# Nanobody variants against a thioredoxin domain-containing protein

Target, a thioredoxin domain-containing protein: MNGKVSRNPMSIRTHLQSKDLERIQDNYIIFGYTPFCGTCKLAEKMLDIVNMSLKLDILKLDLNYYESLSTQYKISSVPVLIIVKDNEVVDTIFRFESVTSIYEILSKSIDE

Starting nanobody, numbered sequentially along the chain: EVQLVESGGGLVQPGGSLTLSCAASGFTFSRSSLAWYRQAPGKKRELVAGIYRTGRTEYADSVKGRFTISRDNAKNSVYLQMNSLRAEDTAVYYCAAAVKSPDGRSEREYWGQGTLVTVSS

Structure prediction before any mutation:
């Protein structure tokens, strides 16, 4: 199978700020939030618990300052997890149901 | 339909005071957090003050001690009392609300159209 060539690909890195790019490599997680979002605070606590085990690189972004990211990936609500593998978005997750469910989603998404 | 309508902007002299109001409709106001943002010409939009549904408040360092955010759940309104105004406070002020989805698991931020505050002698 020949390699895929995407017409007009937008790298997720083009939507990040230089300060963010200093903190990441090719595989990482974005946690999208807005200020004063109560559900975001609960989701962040769940994510932090999961990450004690998985130890992933997490960017926590106030989406008010990342409008182009939200536009390209159709993010209209918070909280959101964006899973980036090899500098490509492989999943976007809007449901933060439990520590266990987040663990399963993130573990599976990291595995091949 | 979610609506946020700001009012109370105007021209005021340095050292003066002004109260901004934001009337909200189309959502359960008492379960939402509210905030005021501002944007001056040529500058990035910045958070000014926020108030949680519990009444807990947070302020930008540049306005602490001069501005007070408050809410009145019976009137579906949030207010910004601005005292000791400075030229640097000149901006369009926006009301914003974090509105929960019907299942309560996510929030979307809605914005008013803004009200202009000009601080000039």
């Amino acid at each position: 199978m020949n390699g895929k060539v995407s017409r007009n690909p937008m790298s997720i890195r083009t939507h990040l700020q230089s300060k963010d790019l200093e903190r990441i490599q090719d595989n990482y997680i974005i946690f999208g939030y807005t200020p004063f979002c109560g559900t975001c605070k609960l989701a962040e606590k769940m994510l932090d618990i999961v990450n004690m085990s998985l130890k992933l690189d997490i960017l926590k972004l106030d989406l008010n300052y990342y409008e182009s990211l939200s536009t390209q990936y159709k993010i209209s609500s918070v909280p959101v997890l964006i899973i980036v593998k090899d500098n490509e978005v492989v999943d976007t997750i809007f449901r933060f149901e439990s520590v266990t469910s987040i663990y399963e989603i993130l573990s599976k998404s990291i595995d091949e | 339909e979610v609506q946020l309508v700001e009012s109370g902007g105007g021209l005021v002299q340095p050292g003066g005071s002004l109260t901004l109001s934001c009337a909200a409709s189309g959502f359960t106001f008492s379960r939402s957090s509210l905030a005021w943002y501002r944007q001056a010409p040529g500058k990035k939009r910045e958070l000014v003050a926020g108030i949680y549904r519990t009444g807990r408040t947070e302020y930008a360092d540049s306005v602490k001690g001069r501005f007070t955010i408050s809410r009145d759940n019976a009137k579906n309104s949030v207010y910004l009392q601005m005292n000791s105004l400075r030229a640097e406070d000149t901006a369009v002020y926006y009301c914003a609300a974090a509105v929960k989805s019907p299942d309560g698991r996510s929030e979307r931020e809605y914005w008013g159209q803004g009200t202009l505050v000009t601080v000039s002698s």

All structures and effects on binding were computed, and none was tested by experiment.

1. Incorporating Ser106Leu, in the binder's CDR3, was predicted to leave affinity about where it started. Neither the serine nor the leucine version could be placed on the target with confidence, so there were no reliable contacts to compare. The starting design remained the running best.

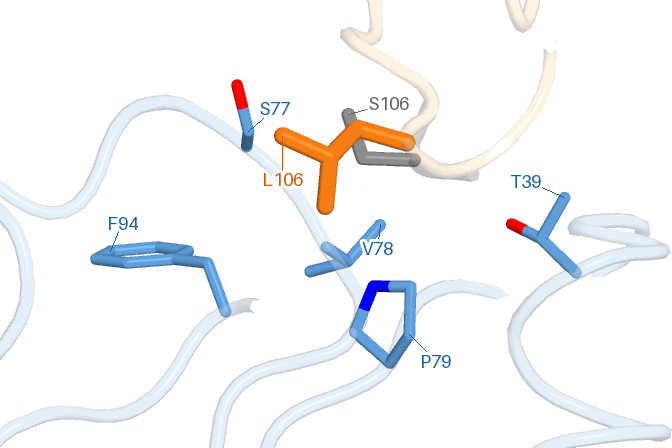
Ser106Leu, with the old side chain in gray, the new one in orange, and target residues Thr39, Ser77, Val78, Pro79 and Phe94 in blue. These views use one predicted model apiece and draw its polar contacts as dashes; the discussion ignores those that don't recur across predictions.

2. The Ser106Asn variant was expected to bind the target more avidly than the running best. The binder now took up a well-defined position, with Asn106 hydrogen bonding to the backbone of target Pro79 and Phe94. An amide reaches farther than a serine hydroxyl and offers polar groups that leucine lacks, which probably helped anchor the loop. Ser106Asn was carried forward.

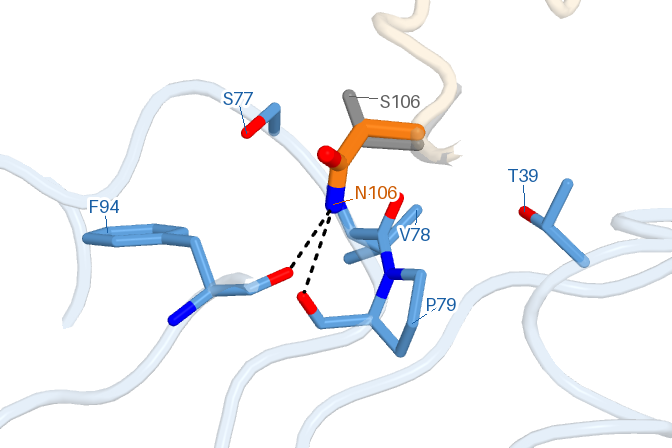
Ser106Asn beside target Val78, Pro79 and Phe94.

3. For Glu107Asp, at the next CDR3 position, predicted binding was down. Glu107 had rested against target Cys37 and Thr39, hydrogen bonded to Thr39 and to the backbone of Gly38 and Thr39, and paired its own backbone with that of target Val78. With aspartate, the binder's placement became uncertain. In this background, the extra methylene of glutamate may have helped hold the loop in place. Glu107 stayed.

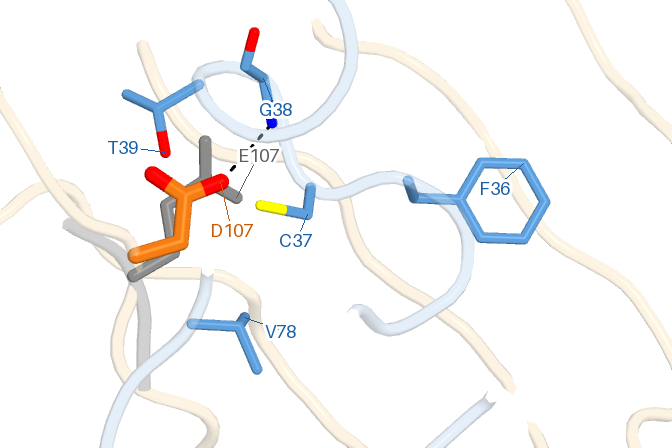
Glu107Asp with target Cys37, Gly38, Thr39 and Val78.

4. Carrying Glu109Gln in CDR3, the binder improved on the running best in modeled binding. Glu109 had touched target Thr34 and hydrogen bonded to target Asn64, while Gln109 kept only the hydrogen bond. No added contact explained the gain, though a neutral amide may be easier to shield from water here than a carboxylate. Glu109Gln was kept.

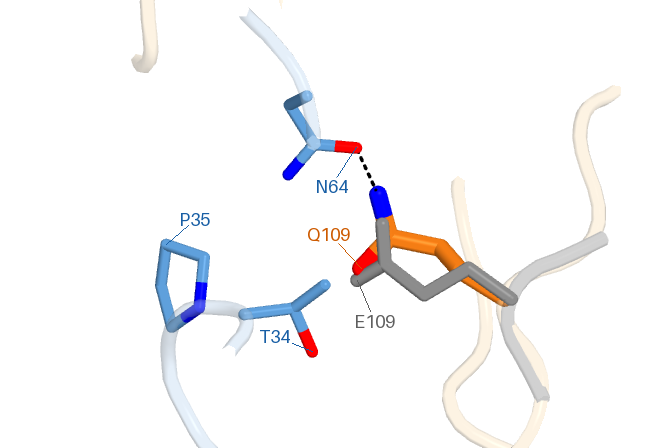
Glu109Gln near target Thr34, Pro35 and Asn64.

5. Set against the running best, the CDR2 variant Tyr52Gly was predicted to bind more weakly. Tyr52 had lain against target Phe36 and Lys41, whereas glycine only grazed Phe36. Binder Ala35 also lost touch with Phe36, although binder Glu107 gained packing against target Thr39. Removing the ring probably left the target's phenylalanine poorly covered, and Tyr52 was retained.

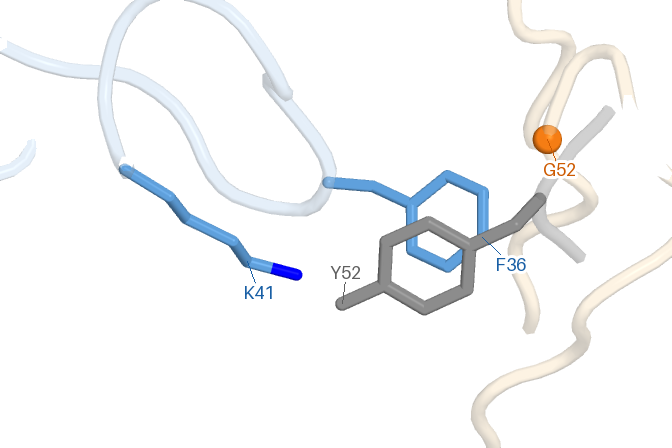
Tyr52Gly beside target Phe36 and Lys41.

6. With Arg108Leu in CDR3, computed binding suffered badly. Arg108 had only brushed target Ser76. Leucine settled against target Ser77, and binder Trp111 picked up a contact with target Asn64, so the contacts did not account for the large drop. A hydrophobic side chain may be a poor match for this polar pair of serines. The mutation was dropped.

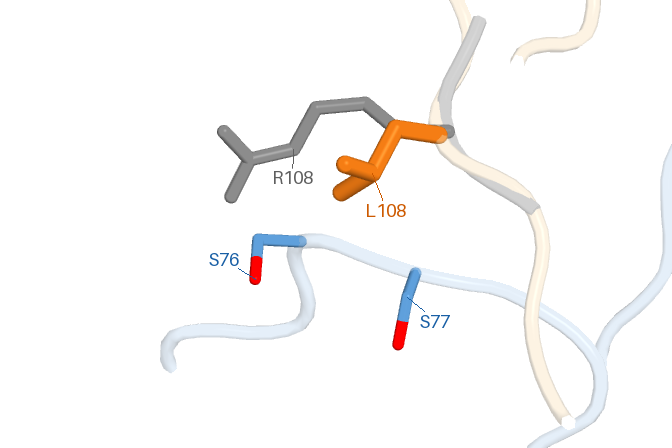
Arg108Leu next to target Ser76 and Ser77.

7. Incorporating Arg105Tyr in CDR3 was predicted to boost affinity greatly. Arg105 had pressed against target Arg95, bringing two positive charges together. Tyrosine kept that contact and extended it across target Phe96 and Glu97, while binder Glu107 and Gln109 gained packing against target Thr39 and Thr34, respectively. Relief of charge repulsion and the broad face of the ring probably both contributed. This variant became the running best.

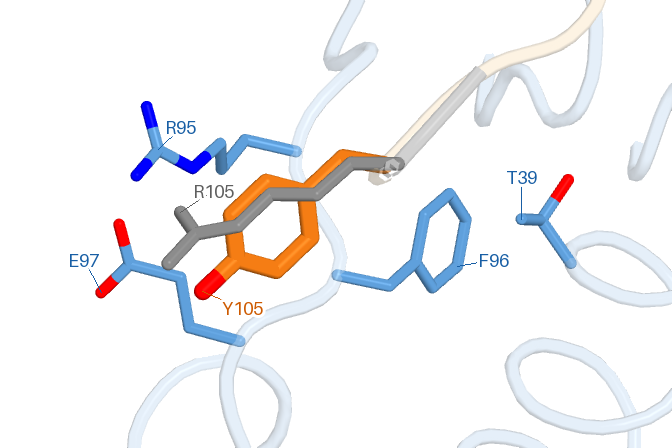
Arg105Tyr with target Arg95, Phe96 and Glu97.

8. The Glu107Val variant was expected to bind less avidly than the running best. Valine touched target Cys37 and Val78 and preserved the backbone pairing with Val78, but the hydrogen bonds to target Gly38 and Thr39 were gone. Those residues begin a helix, where exposed backbone NH groups often welcome a carboxylate, and valine has no acceptor to offer in its place. Glutamate was retained.

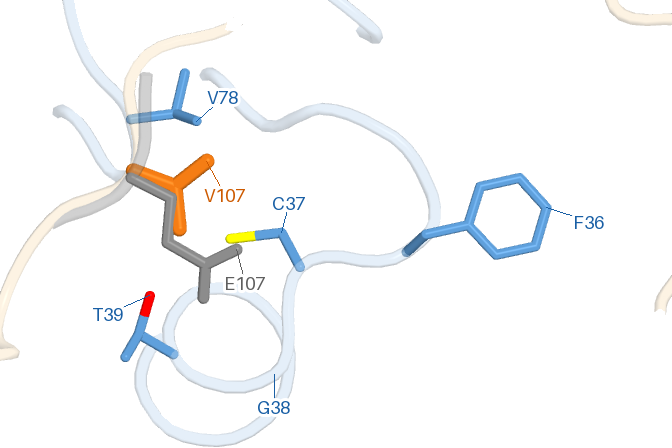
Glu107Val among target Cys37, Gly38, Thr39 and Val78.

9. The prediction for Ser101Thr, in CDR3, was that binding went up. Ser101 had made no consistent contact with the target. Threonine just reached target Ser77, and binder Arg108 now lay against that serine too. With so little direct contact, the benefit may have come from the branched side chain steadying the loop. Ser101Thr was carried forward.

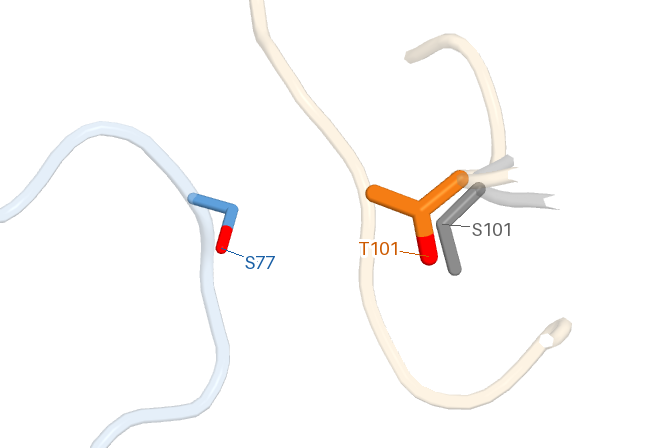
Ser101Thr near target Ser77.

10. Carrying Asn106Ser, the binder was impaired in predicted binding relative to the running best. Asn106 had hydrogen bonded to the backbone of target Val78, Pro79 and Phe94 while nestling against Val78 and Phe94. Serine kept only the bond to Phe94 and seemed too short to bridge the two target loops. Asn106 stayed.

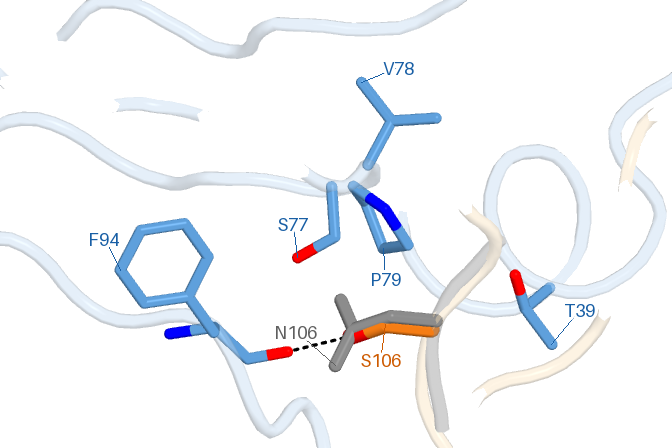
Asn106Ser with target Val78, Pro79 and Phe94.

11. Compared with the running best, the Glu107Phe variant was modeled as binding far more weakly. Phenylalanine still contacted target Cys37 and Thr39 and kept the backbone pairing with Val78, but made no hydrogen bonds to Gly38 or Thr39. Binder Tyr52 also parted from target Lys41, and binder Tyr105 from target Phe96, suggesting that the bulky ring disturbed the wider interface. The mutation was not kept.

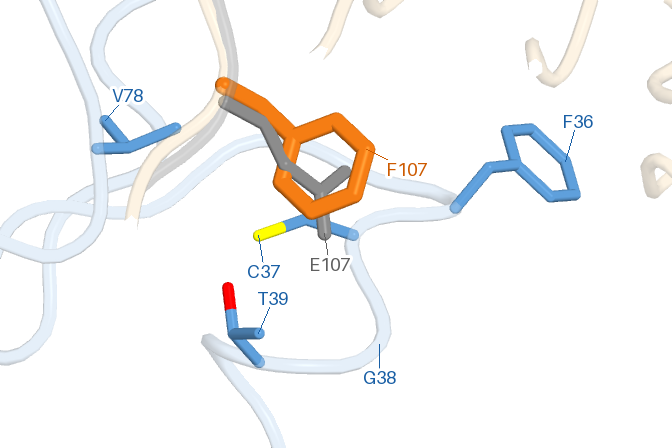
Glu107Phe beside target Cys37, Gly38, Thr39 and Val78.

12. With Tyr105Phe, predicted binding was essentially unaffected. Phenylalanine covered target Arg95, Phe96 and Glu97 just as tyrosine had. This suggested that the aromatic ring did the work and the hydroxyl added little. The running best kept Tyr105.

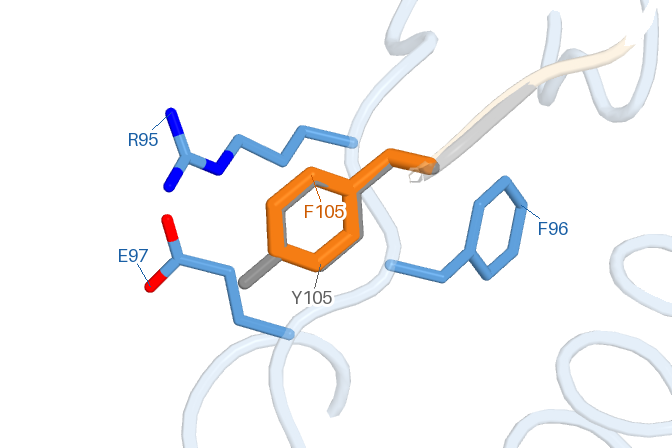
Tyr105Phe alongside target Arg95, Phe96 and Glu97.

13. Incorporating Glu107Asp into the current running best was predicted to make little difference to affinity. Aspartate kept the contact with target Cys37, hydrogen bonds to Thr39 and the backbone pairing with Val78, but lost the Gly38 bond and the packing against Thr39. Binder Lys100 gained a contact with target Thr39, as did binder Asn106 with target Ser77. The same mutation had fared worse in variant 3, so the mutations adopted since may have made a shorter carboxylate tolerable. Glu107 remained.

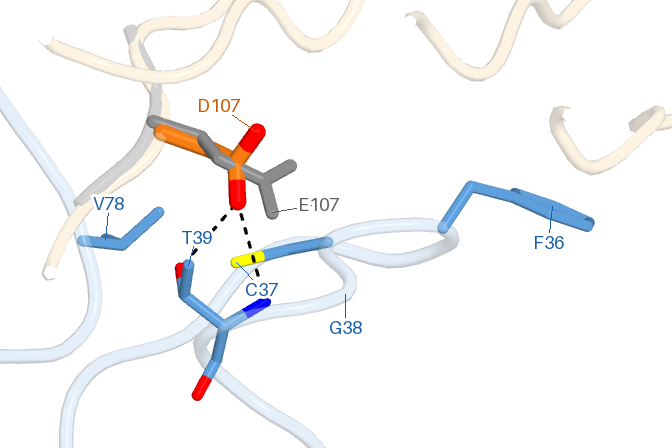
Glu107Asp near target Cys37, Gly38, Thr39 and Val78.

14. The Glu107Gln variant was expected to bind less avidly than the running best. Glutamine held on to target Cys37 and the Val78 backbone but lost the interactions with Gly38 and Thr39. Binder Tyr37 gained packing against target Asn64, while binder Gln109 lost it with target Thr34. Since glutamine is nearly the same size as glutamate, the result pointed to a role for the negative charge. The running best was unchanged.

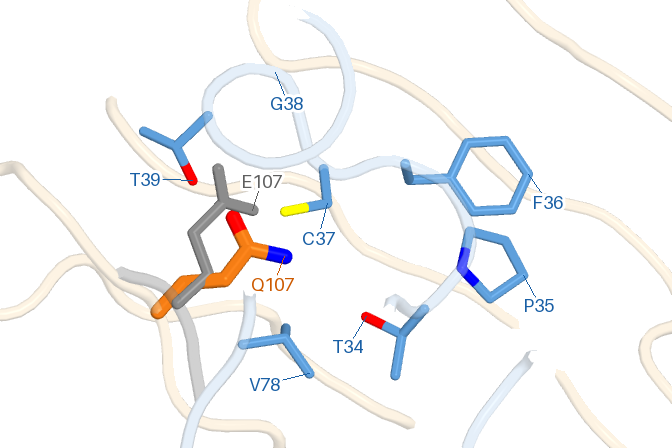
Glu107Gln with the target stretch from Thr34 to Thr39, and Val78.

15. For Tyr105Val, computed binding was down. Where the ring had spread over target Arg95, Phe96 and Glu97, valine made only glancing contacts with target Thr39, Pro79, Phe94 and Arg95. A new hydrogen bond from binder Gln109 to target Thr34 did not compensate. Being uncharged was apparently only part of the ring's advantage, and Tyr105 stayed.

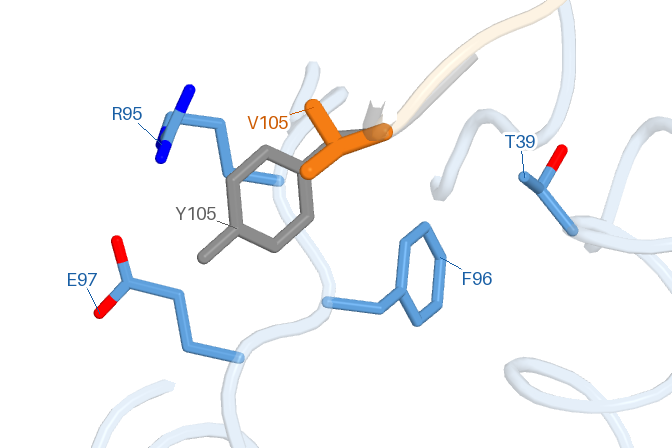
Tyr105Val near target Thr39, Arg95, Phe96 and Glu97.

16. Carrying Ser33Tyr in CDR1, the binder was severely impaired in modeled binding relative to the running best. Ser33 had both touched target Phe36 and hydrogen bonded to its backbone. Tyrosine kept the contact without the bond, and binder Tyr52 and Gln109 lost their packing against target Lys41 and Thr34, respectively. The ring was probably too large for a site that suited a short hydroxyl. Ser33 was retained.

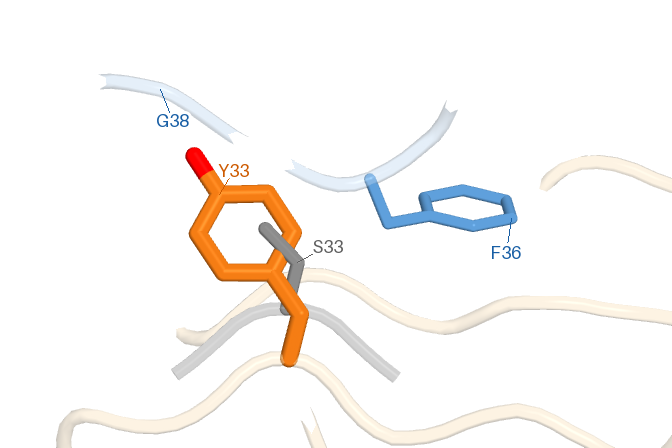
Ser33Tyr beside target Phe36 and Gly38.

17. Against the running best, the Asn106His variant was predicted to bind much more weakly. Histidine still touched target Val78 and Phe94 and bonded to the Phe94 backbone, but lost the bonds to Val78 and Pro79. Next to it, binder Tyr105 came away from target Arg95, Phe96 and Glu97. The larger side chain seemed to dislodge its neighbor, which could explain why it cost more than serine had. The mutation was dropped.

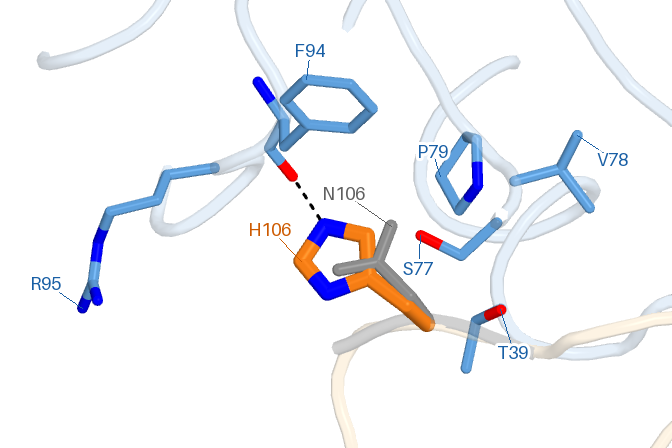
Asn106His among target Val78, Pro79, Phe94 and Arg95.

18. With Ser33Leu, predicted binding suffered. Leucine contacted target Phe36 but lacked serine's hydrogen bond to its backbone, and binder Tyr37 and Gln109 both lost their bonds to target Asn64. A new salt bridge from binder Glu58 to target Lys41 and a contact from binder Asn106 to target Ser77 did not offset these losses. As with tyrosine, added bulk appeared to shift the interface, and serine stayed.

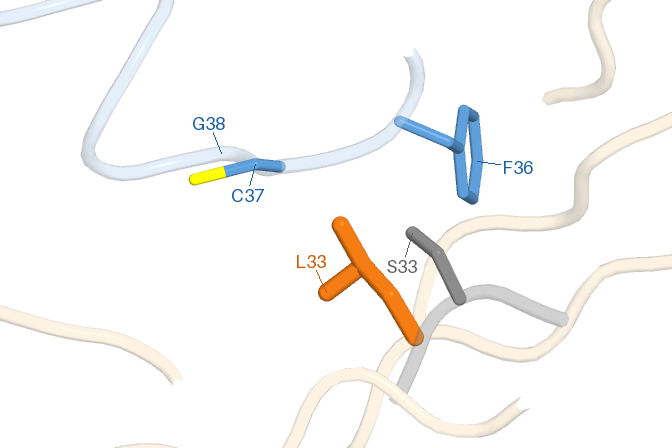
Ser33Leu with target Phe36, Cys37 and Gly38.

19. Incorporating Glu107Leu was predicted to reduce affinity sharply. Leucine kept only the contact with target Cys37 and the backbone pairing with Val78. Binder Arg45 traded its hydrogen bond with target Tyr65 for a salt bridge with target Glu67. Binder Tyr52 and Gln109 lost packing against target Lys41 and Thr34, while binder Tyr37 and Asn106 gained it against target Asn64 and Ser77. Without the carboxylate's hydrogen bonds, the binder seemed to settle less favorably. Glu107 was kept.

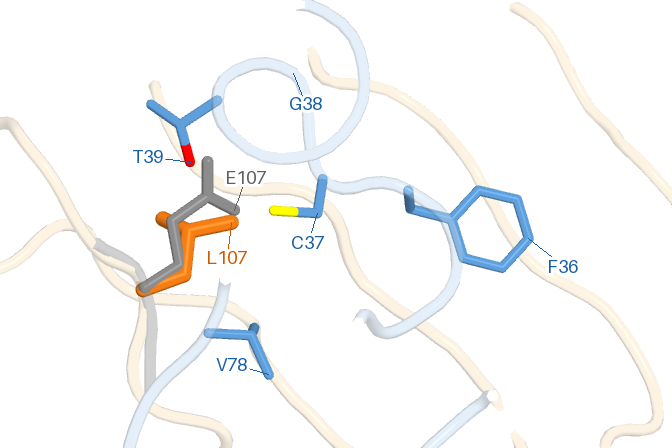
Glu107Leu beside target Cys37, Gly38, Thr39 and Val78.

The best design overall was variant 9, which combined Ser101Thr, Arg105Tyr, Ser106Asn and Glu109Gln. Its predicted binding was far better than that of the start, and its interface was modeled with confidence.

Final sequence: EVQLVESGGGLVQPGGSLTLSCAASGFTFSRSSLAWYRQAPGKKRELVAGIYRTGRTEYADSVKGRFTISRDNAKNSVYLQMNSLRAEDTAVYYCAAAVKTPDGYNERQYWGQGTLVTVSS

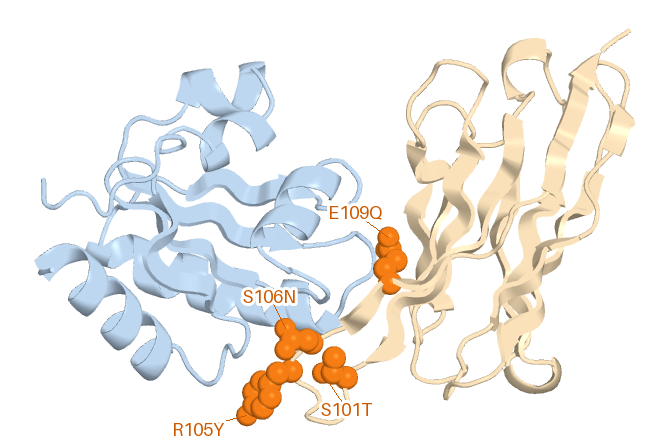
The final complex, with the target in pale blue, the binder in pale orange and the side chains that differ from the start as orange spheres.

The predictions favored a binder whose CDR3 positions 105 to 107 carried the interface. Position 105 did best with an aromatic ring, either tyrosine or phenylalanine, across target Arg95 to Glu97. Position 106 favored asparagine, linking the backbone of target Val78 and Pro79 to that of Phe94. Position 107 favored a carboxylate at the start of the target helix around Gly38 and Thr39, with aspartate matching glutamate only in the later background. Nearby, glutamine was preferred to glutamate at 109, facing target Asn64, and threonine to serine at 101.

A second patch centered on target Phe36, where the models favored a small hydrogen-bonding serine at binder position 33 and a tyrosine ring at 52. Binder Ala35, Leu47 and Glu58 also surrounded Phe36, and framework residues Tyr37 and Arg45 hydrogen bonded to target Asn64 and Tyr65, though none of these binder positions was varied.

The predictions argued against a positive charge or a small aliphatic residue at 105, neutral side chains at 107, bulk at 33, glycine at 52, leucine at 108, and serine, leucine or histidine at 106. Wherever a binder side chain hydrogen bonded to the target's backbone, they favored keeping that bond over adding hydrophobic surface.